# Mutating an antibody Fv against a winged helix-turn-helix protein

The target is a winged helix-turn-helix domain-containing protein from an Acidobacteriota bacterium: MVIQQIGETAGRIWHTLDEEGELRVSTLKRQVDVPEPIVYMALGWLAREDKLEVKPQGRTFVVRLK

The starting binder is an antibody Fv: VH: QVQLVQSGAEVKKPGSSVKVSCKASGGTSSKNPISWVRQAPGQGLEWMGWITIISGTTNYAQKFQGRVIITADESSNTAYMELNSLKSEDTAVYYCAKIDLGSGYYNYRDGIFGLNIWGQGTMVTVSS VL: DIVLTQTPLSLPVSLGDQASISCRSSQSLVDERGIPRAHWYLQKPGQSPKLLIYKMSNRFSGVPDRFSGSGSGTDFTLKISRVEAEDLGVYFCSQKLSRGIYTFGAGTKLELK

Structure prediction before any mutation:
């Protein structure tokens, strides 16, 4: 189920940021090991729930838990 | 299920160094950092630091800053802990450990937060 | 650094006894999101530590229901309703705040009288 996978990935991202702090999105994609579209949908999930700070860094983003 | 397999026991002289390996195999959910924890005979657990295998980011406990070097090789999925300038007080079992979050739907509160995967331990004896 | 103080350090029991082990933290381990960041490990003789209880009260997979955990922000307790032989060993409380370091209590040795 794609929706279930997005939710699970959102949880995994949250735990990764909880342990490691701020990460580049490119690093985060490698650590969660799911298709790239799922990663971005999960980041959107967390952002909608007001769980992320998202900061531009050049042409990419860094993310951390609020 | 993730497994962590460590290198074998070592006997070292004071002033030397030791490098212990920890190979991760099996599950890859989240690829959380690998921690190193030691235990002197009859003593409690001391966390030394962690590394992420993919990015090589490290975090060291203040007690071990300057003496410990934690590294990783992503291609072999192996972490290493090197402890320099060994003293008899460094005689201990050295463990690697990590969090394996598993699978299933998770709210961020519902995940596993403790170190649930441990290596078998590596005995390091420092004696003259 | 967060200091965890375990009591008792040694707990002699007979099989079938109830056992209670306490851990006190130098600061609250329940954060503003209500997440209790305290855990319990069991180390049996000759073995690696094993996760027993996470987030203060959640039994890890395969842990029998005779183990229970409870507590507040600074004080938390592990209880064993009926000690069995496989429960003997050293129990460690532990904490890991967000992006903090791990710390452990000194351990409680559960042993036969």
């Amino acid at each position: 189920m794609v929706i279930q996978q997005i939710g699970e990935t959102a949880g995994r991202i949250w735990h990764t940021l909880d342990e490691e702090g701020e990460l580049r999105v490119s690093t985060l994609k490698r650590q969660v090991d799911v298709p790239e579209p799922i990663v971005y949908m999960a980041l959107g999930w967390l952002a909608r729930e007001d769980k992320l700070e998202v900061k531009p860094q050049g042409r990419t983003f860094v993310v951390r838990l609020k | 299920q993730v497994q962590l397999v460590q290198s074998g026991a070592e006997v070292k002289k004071p002033g030397s160094s030791v490098k212990v390996s920890c190979k991760a195999s099996g599950g890859t959910s989240s690829k959380n950092p690998i921690s190193w924890v030691r235990q002197a005979p009859g003593q409690g657990l001391e966390w030394m630091g962690w590394i992420t295998i993919i990015s090589g980011t490290t975090n060291y406990a203040q007690k071990f800053q300057g003496r410990v070097i934690i590294t990783a090789d992503e291609s072999s999925n192996t972490a290493y802990m090197e402890l320099n300038s060994l003293k008899s007080e460094d005689t201990a079992v050295y463990y690697c450990a990590k969090i394996d979050l598993g699978s299933g739907y998770y709210n961020y509160r519902d995940g596993i937060f403790g170190l649930n995967i441990w290596g078998q331990g590596t005995m390091v004896t420092v004696s003259s | 650094d967060i200091v965890l103080t375990q009591t008792p350090l040694s707990l002699p029991v007979s099989l079938g006894d109830q056992a209670s082990i306490s851990c006190r933290s130098s600061q609250s381990l329940v954060d503003e999101r209500g997440i209790p960041r305290a855990h319990w490990y069991l180390q049996k003789p000759g073995q690696s530590p094993k996760l027993l209880i996470y987030k203060m009260s959640n039994r890890f997979s395969g842990v029998p229901d005779r183990f229970s955990g409870s507590g507040s922000g600074t004080d938390f307790t592990l209880k064993i309703s009926r000690v069995e032989a496989e429960d003997l060993g050293v129990y460690f409380c532990s904490q890991k705040l967000s992006r903090g370091i791990y710390t452990f209590g000194a351990g409680t040795k559960l042993e036969l009288k």

Numbering runs sequentially along each chain, without an antibody scheme. All structures and outcomes here are computed, so experiments might show different effects on binding.

The site is mostly helical. Target Gly11, Trp14 and His15 offer a packing surface, followed by an acidic run of Asp18, Glu19 and Glu20. Target Arg30 and Gln31 meet the antibody's CDR-H2 loop. Each round is compared with the reference, the best design so far.

## Round 1: heavy-chain Leu101Asp/Gly104His/Ile112Thr/Phe113Trp

In CDR-H3, Leu101 rests on target Arg12 and His15, and Phe113 on Trp14 and His15. The Gly104 backbone hydrogen-bonds to target Glu8, while Ile112 grazes His15.

The calculation disfavors this set. Asp101, His104 and Thr112 make only glancing contact, and Trp113 has no stable partner. Lost hydrophobic packing around target His15 is a likely cause.

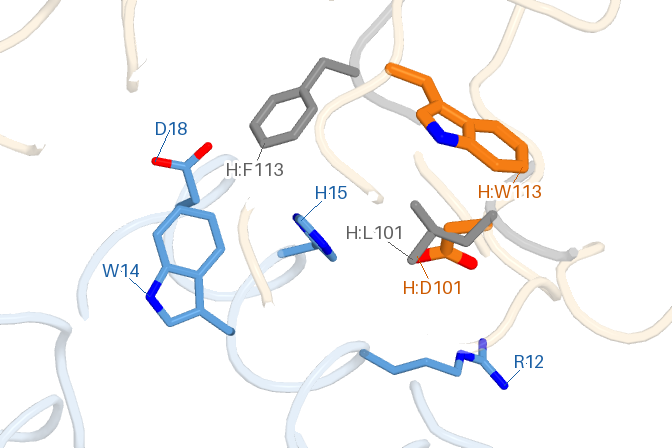
Heavy-chain Leu101Asp/Phe113Trp near target Arg12, Trp14, His15 and Asp18, with old side chains gray, new ones orange and target residues blue. In every panel, a dashed line is a polar contact in that particular model; the description keeps to bonds found in a majority of the models.

## Round 2: heavy-chain Lys31Thr/Pro33Leu/Ile99Thr/Gly104Leu

In CDR-H1, Lys31 brushes target Gln31 and Pro33 lies against Glu19 and Glu20. In CDR-H3, Ile99 skims target Glu19 and Gly104 has its backbone bond to Glu8.

This combination is favored and becomes the reference. Leu104 covers target Gly11, Arg12 and His15, while Thr31 meets His15 and hydrogen-bonds to Glu19. Leu33 and Thr99 stay by target Glu19, and heavy-chain Ser55 gains a bond to Glu20. Leucine plausibly fills the space over the target's glycine, though its contribution is not isolated.

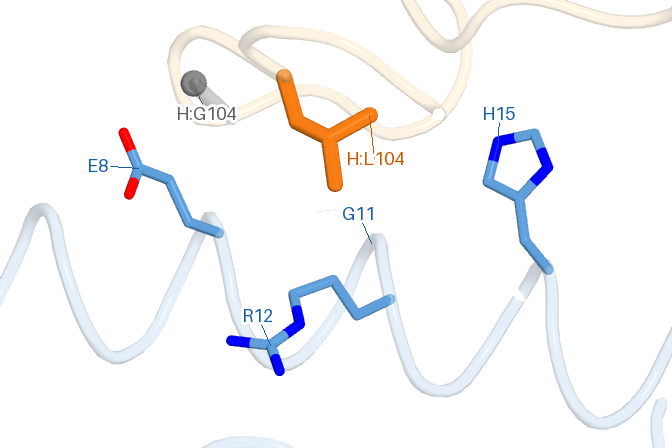
Heavy-chain Gly104Leu with target Glu8, Gly11, Arg12 and His15, the old binder superposed on the new pose.

## Round 3: heavy-chain Asn32Arg/Ser55Gly, light-chain Arg37Lys/Arg99Lys

Heavy-chain Asn32 touches the target lightly, and Ser55 bonds to target Glu20. Light-chain Arg37 forms a salt bridge with target Asp18, and Arg99 pairs with that residue's backbone.

The calculation is indifferent, and the reference stays. Both lysines preserve those Asp18 interactions. Arg32 bridges to target Asp33 but approaches the positive Arg12, and Gly55 loses the Glu20 bond, so gains and losses may cancel.

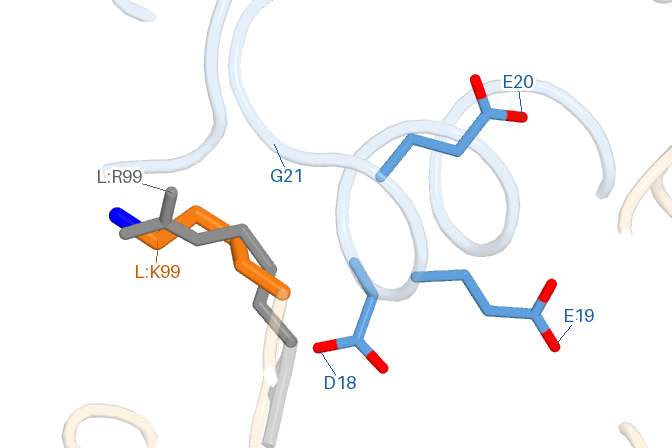
Light-chain Arg99Lys beside target Asp18 through Gly21.

## Round 4: heavy-chain Ile54Val

Ile54, in CDR-H2, leans on target Arg30 and Gln31.

Valine is neither favored nor disfavored, and is not adopted. It keeps the packing and adds a backbone hydrogen bond to target Arg30, perhaps offset by loss of the bond between heavy-chain Ser55 and target Glu20.

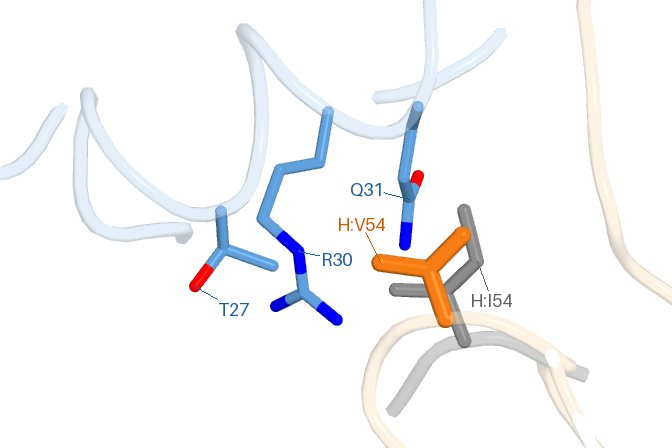
Heavy-chain Ile54Val with target Thr27, Arg30 and Gln31.

## Round 5: heavy-chain Ser30Thr/Thr31Lys/Leu101Phe, light-chain Arg99Asn

Heavy-chain Ser30 grazes target Gln31, Thr31 bonds to Glu19, and Leu101 contacts His15. Light-chain Arg99, in CDR-L3, runs along target Asp18 through Gly21.

The calculation favors these mutations, and all are carried forward. Asn99 pairs backbones with both target Asp18 and Glu19, and Phe101 spans His15 and Glu19. Thr30 remains peripheral, while the restored Lys31 bonds through its backbone to target Gln31. Heavy-chain Asn32 and Thr99 gain hydrogen bonds to target Glu19, although Ser55 loses Glu20. The richer network around Glu19 may explain the gain.

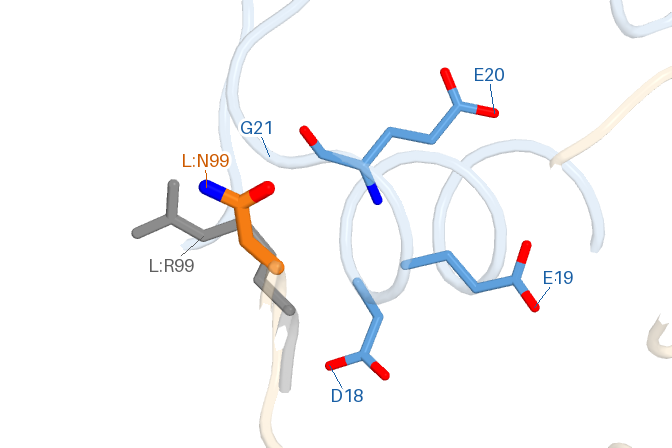
Light-chain Arg99Asn beside target Asp18 through Gly21.

## Round 6: heavy-chain Ile54Val/Gly102Asp/Tyr105Trp/Tyr108Ile

Ile54 meets target Arg30 and Gln31, Gly102 skims Glu8, and Tyr105 contacts Gln4 and Glu8. Tyr108 sits on target Gly11 and Leu46, hydrogen-bonding to Glu49 and, through its backbone, to His15.

No preference emerges, so the reference holds. Ile108 keeps the backbone bond and packs against target Gly11, Trp14 and Lys51, suggesting that an aliphatic side chain can serve here. Val54 bonds to target Arg30 and Trp105 covers Gln4, Gly7 and Glu8, possibly compensating for packing lost by heavy-chain Leu104. Asp102 finds no lasting partner.

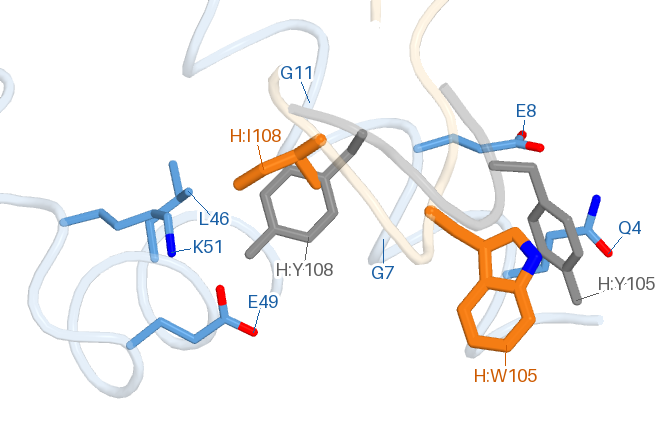
Heavy-chain Tyr105Trp/Tyr108Ile among target Gln4, Gly7, Glu8, Gly11, Leu46, Glu49 and Lys51.

## Round 7: heavy-chain Tyr106Phe

Tyr106, in CDR-H3, only just reaches target Gln4.

The calculation rates the two alike, and tyrosine stays. Phe106 makes no persistent contact, so the hydroxyl probably contributes little.

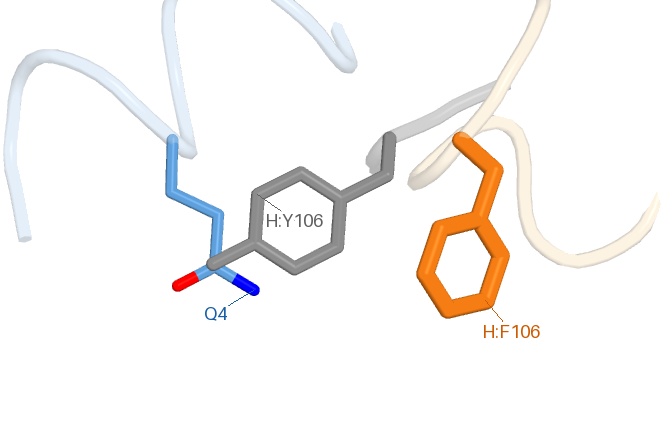
Heavy-chain Tyr106Phe near target Gln4.

## Round 8: heavy-chain Thr99Ile/Phe101Lys/Tyr108Arg/Arg109Gly

Thr99 bonds to target Glu19, and Phe101 covers His15 and Glu19. Tyr108 engages target Gly11, His15, Leu46 and Glu49, while Arg109 lies near the similarly charged Lys51.

This set is strongly disfavored. Lys101 gains a salt bridge to target Glu19, but that residue loses its hydrogen bonds from heavy-chain positions 32 and 99 and light-chain Asn99. Arg108 and Gly109 are disengaged. A new charge pair apparently cannot replace the lost bonds and packing.

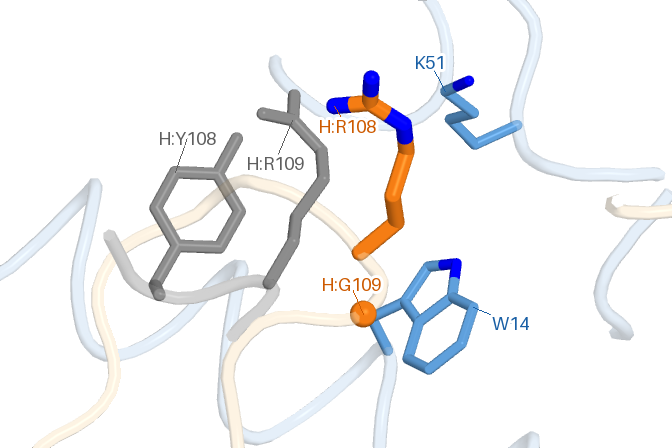
Heavy-chain Tyr108Arg/Arg109Gly with target Trp14 and Lys51, the old binder superposed on the new pose.

## Round 9: heavy-chain Thr28Ile/Ile54Leu/Tyr108Phe, light-chain Asn99Asp

Heavy-chain Thr28 brushes target Arg12, Ile54 meets Arg30 and Gln31, and Tyr108 bonds to His15 and Glu49. Light-chain Asn99 follows the backbone of target Asp18 and Glu19.

The calculation disfavors the variant. Ile28, Leu54 and Phe108 all pack against the target, though the Glu49 bond is gone. Asp99 disengages, and light-chain Lys96 and Ser98 lose bonds to the target backbone. Repulsion between aspartate and the acidic run is a reasonable suspect.

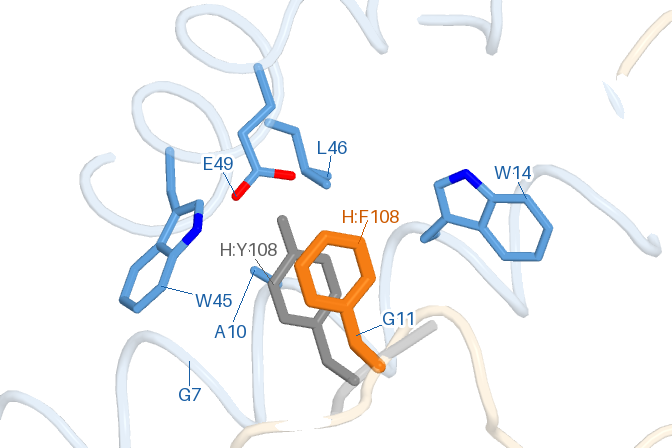
Heavy-chain Tyr108Phe near target Gly11, Trp14, Trp45, Leu46 and Glu49.

## Round 10: heavy-chain Leu33His

Leu33 lies across target Glu19 and Glu20.

Histidine is disfavored. It hydrogen-bonds to both glutamates, yet target Glu19 loses bonds from heavy-chain Thr99 and light-chain Lys96 and Asn99. Leucine seems to support its neighbors' polar network better.

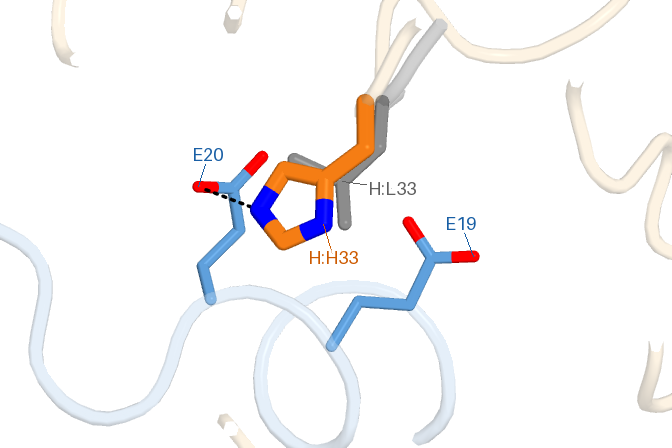
Heavy-chain Leu33His with target Glu19 and Glu20.

## Round 11: heavy-chain Arg109Gln

Arg109 places a positive charge near target Lys51.

The calculation leans neither way, leaving the reference unchanged. Gln109 removes the charge pairing and rests on target Trp14, which suggests that any repulsion costs little.

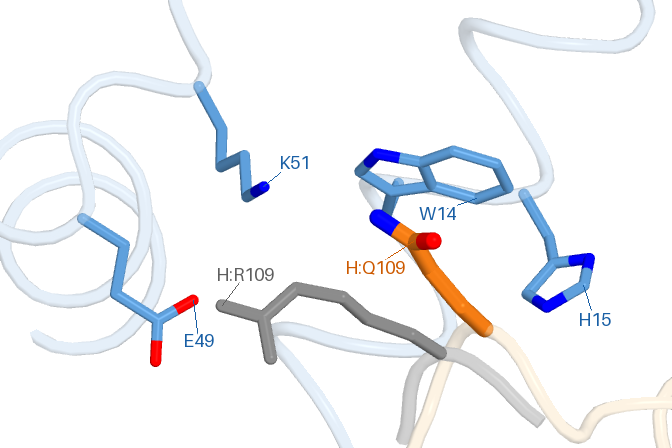
Heavy-chain Arg109Gln near target Trp14, His15, Glu49 and Lys51.

## Round 12: heavy-chain Leu33Ile/Ser55Leu, light-chain Arg33Asp/Lys96His

Heavy-chain Leu33 covers target Glu19 and Glu20, and Ser55 grazes Thr27. Light-chain Arg33, in CDR-L1, forms a salt bridge with target Asp18 and contacts Leu65 and Lys66. Light-chain Lys96 bonds to the target Glu19 backbone.

The variant is heavily disfavored. Its placement on the target is too uncertain for new contacts to be read. Replacing positive groups beside the acidic run, one with a negative charge, is a possible cause.

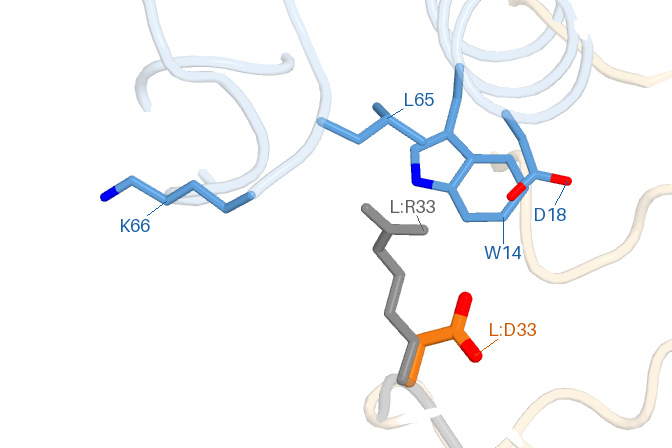
Light-chain Arg33Asp with target Trp14, Asp18, Leu65 and Lys66, the variant superposed on the earlier design's pose.

## Round 13: heavy-chain Thr28Ile/Leu104Phe/Phe113Asp, light-chain Arg33Tyr

Heavy-chain Thr28 skims target Arg12, Leu104 covers Glu8, Gly11, Arg12 and His15, and Phe113 presses against Trp14 and His15. Light-chain Arg33 pairs with target Asp18.

The calculation disfavors this set by a wide margin. Ile28 stays peripheral, Phe104 retains only target Gly11 and His15, and Asp113 loses its hold. Tyr33 meets target Trp14 and Leu65 but cannot form the salt bridge. Lost aromatic packing and lost charge pairing may both contribute.

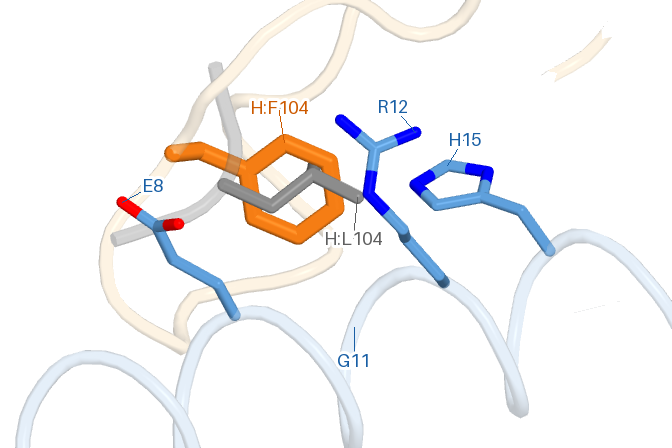
Heavy-chain Leu104Phe with target Glu8, Gly11, Arg12 and His15.

## Round 14: heavy-chain Ile54Lys

Ile54 provides nonpolar contact with target Arg30 and Gln31.

Lysine is disfavored by the calculation. It keeps that packing and adds a backbone bond to target Arg30, so the contacts do not explain the result. A positive charge beside the arginine may be responsible.

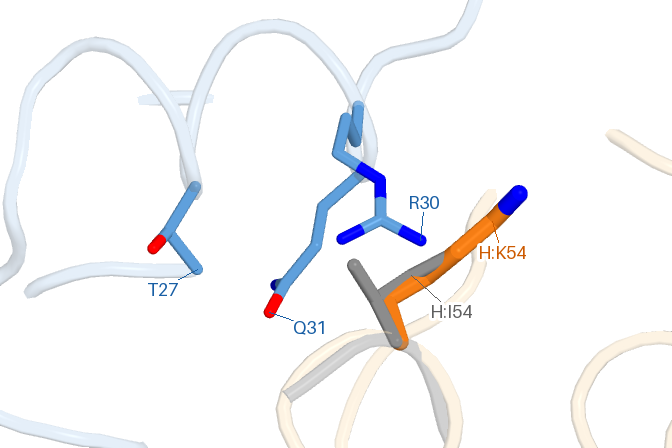
Heavy-chain Ile54Lys with target Thr27, Arg30 and Gln31.

## Round 15: heavy-chain Ile54Val

Ile54 still sits against target Arg30 and Gln31, as in round 4, but the reference now includes the round 5 mutations.

Here the calculation favors valine, which enters the reference. It again keeps the packing and bonds through its backbone to target Arg30, without lysine's charge. Heavy-chain Ser55 now has no bond to target Glu20 to lose, which may explain the difference from round 4. In round 6, the accompanying mutations could have masked a benefit.

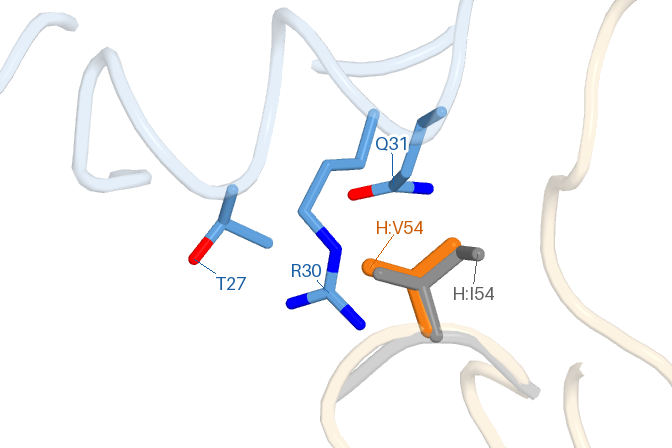
Heavy-chain Ile54Val beside target Thr27, Arg30 and Gln31.

## Round 16: heavy-chain Asn32His/Thr99Asn/Leu104His, light-chain Asn99Gln

Heavy-chain Asn32 and Thr99 and light-chain Asn99 all hydrogen-bond to target Glu19. Heavy-chain Leu104 lies along the target helix from Glu8 to His15.

These mutations are disfavored. His32 turns to target Thr16 and Gln31, while heavy-chain Asn99 and His104 make only faint contact. Light-chain Gln99 keeps the backbone bond to target Asp18 but not Glu19. The thinner Glu19 network and reduced helix packing are likely contributors.

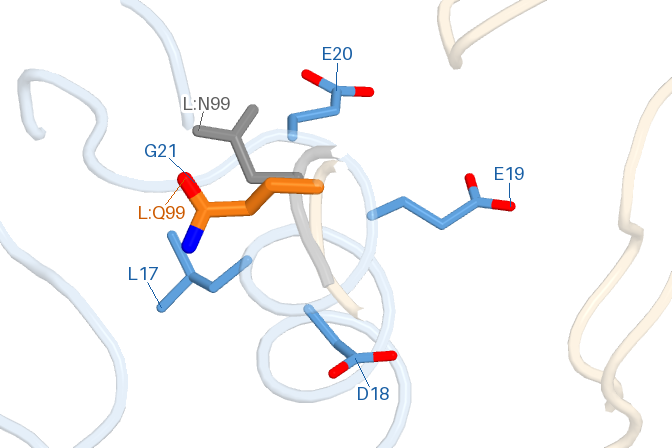
Light-chain Asn99Gln beside target Leu17 through Gly21.

## Round 17: heavy-chain Ser29Tyr/Thr30Ala/Phe101Pro, light-chain Lys96Ser

Heavy-chain Ser29 hydrogen-bonds to target Arg12, Thr30 sits at the interface edge, and Phe101 spans target His15, Thr16 and Glu19. Light-chain Lys96 reaches the target Glu19 backbone.

The calculation strongly disfavors the combination. Tyr29 trades its bond for packing, Pro101 keeps only target His15, and Ala30 and Ser96 lack stable contacts. Heavy-chain Lys31 and Asn32 lose their bonds to target Gln31 and Glu19. Proline's smaller surface and constrained backbone may add to these losses.

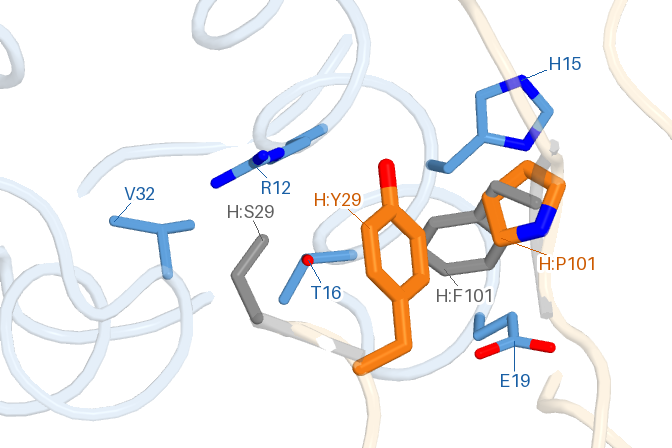
Heavy-chain Ser29Tyr/Phe101Pro with target Arg12, His15, Thr16, Glu19 and Val32.

## Round 18: heavy-chain Tyr108His/Gly111Thr/Ile112Arg, light-chain Asn99Gly

Heavy-chain Tyr108 nestles among target Gly11, Trp14, Leu46 and Lys51, while Gly111 and Ile112 graze His15. Light-chain Asn99 lines target Asp18 through Gly21.

This variant is sharply disfavored. Arg112 gains a salt bridge to target Asp18 and Thr111 stays marginal, but His108 disengages. Gly99 keeps its backbone bonds while losing packing against target Glu20 and Gly21. As in round 8, lost contact at heavy-chain position 108 is a plausible cause, though neither round isolates it.

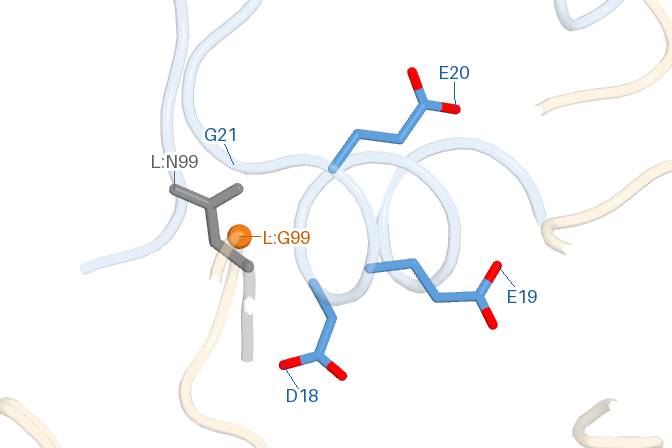
Light-chain Asn99Gly beside target Asp18 through Gly21.

## The resulting design

The best design overall comes from round 15: VH: QVQLVQSGAEVKKPGSSVKVSCKASGGTSTKNLISWVRQAPGQGLEWMGWITIVSGTTNYAQKFQGRVIITADESSNTAYMELNSLKSEDTAVYYCAKTDFGSLYYNYRDGIFGLNIWGQGTMVTVSS VL: DIVLTQTPLSLPVSLGDQASISCRSSQSLVDERGIPRAHWYLQKPGQSPKLLIYKMSNRFSGVPDRFSGSGSGTDFTLKISRVEAEDLGVYFCSQKLSNGIYTFGAGTKLELK

It carries heavy-chain Ser30Thr/Pro33Leu/Ile54Val/Ile99Thr/Leu101Phe/Gly104Leu and light-chain Arg99Asn. The calculation strongly favors it over the start and predicts its interface with confidence.

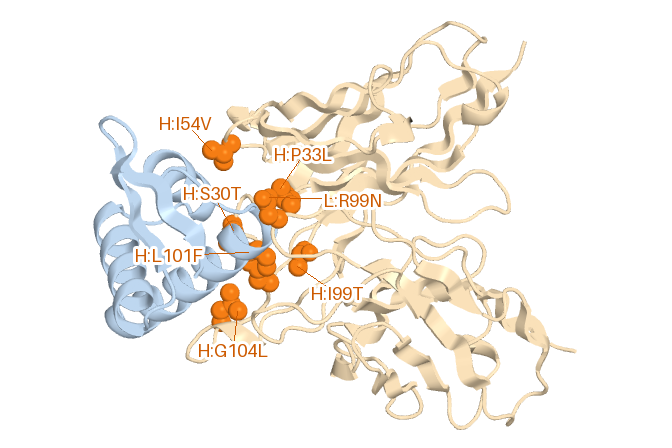
The whole final complex, with the target pale blue, the binder pale orange and side chains that differ from the start as orange spheres.

## What this target wants from a binder

The predictions favor hydrophobic cover over target Gly11, Trp14 and His15, supplied by heavy-chain Phe101, Leu104, Tyr108 and Phe113. Isoleucine appears tolerated at 108. Sets that put charged residues or histidine at these positions are disfavored, although the evidence comes from combined mutations.

At the acidic run, they favor positive light-chain Arg33 and Arg37 beside target Asp18. Target Glu19 is best served by hydrogen bonds from small polar heavy-chain Asn32 and Thr99, light-chain Lys96 and the backbone of light-chain Asn99, with nonpolar heavy-chain Leu33 alongside. Against target Arg30 and Gln31, the preference is a small, uncharged valine at heavy-chain 54.

The predictions argue against histidine at heavy-chain 33, lysine at heavy-chain 54 and, less directly, acidic residues at light-chain 33 or 99. They also disfavor gaining a salt bridge at the expense of helix packing and the hydrogen bonds around target Glu19.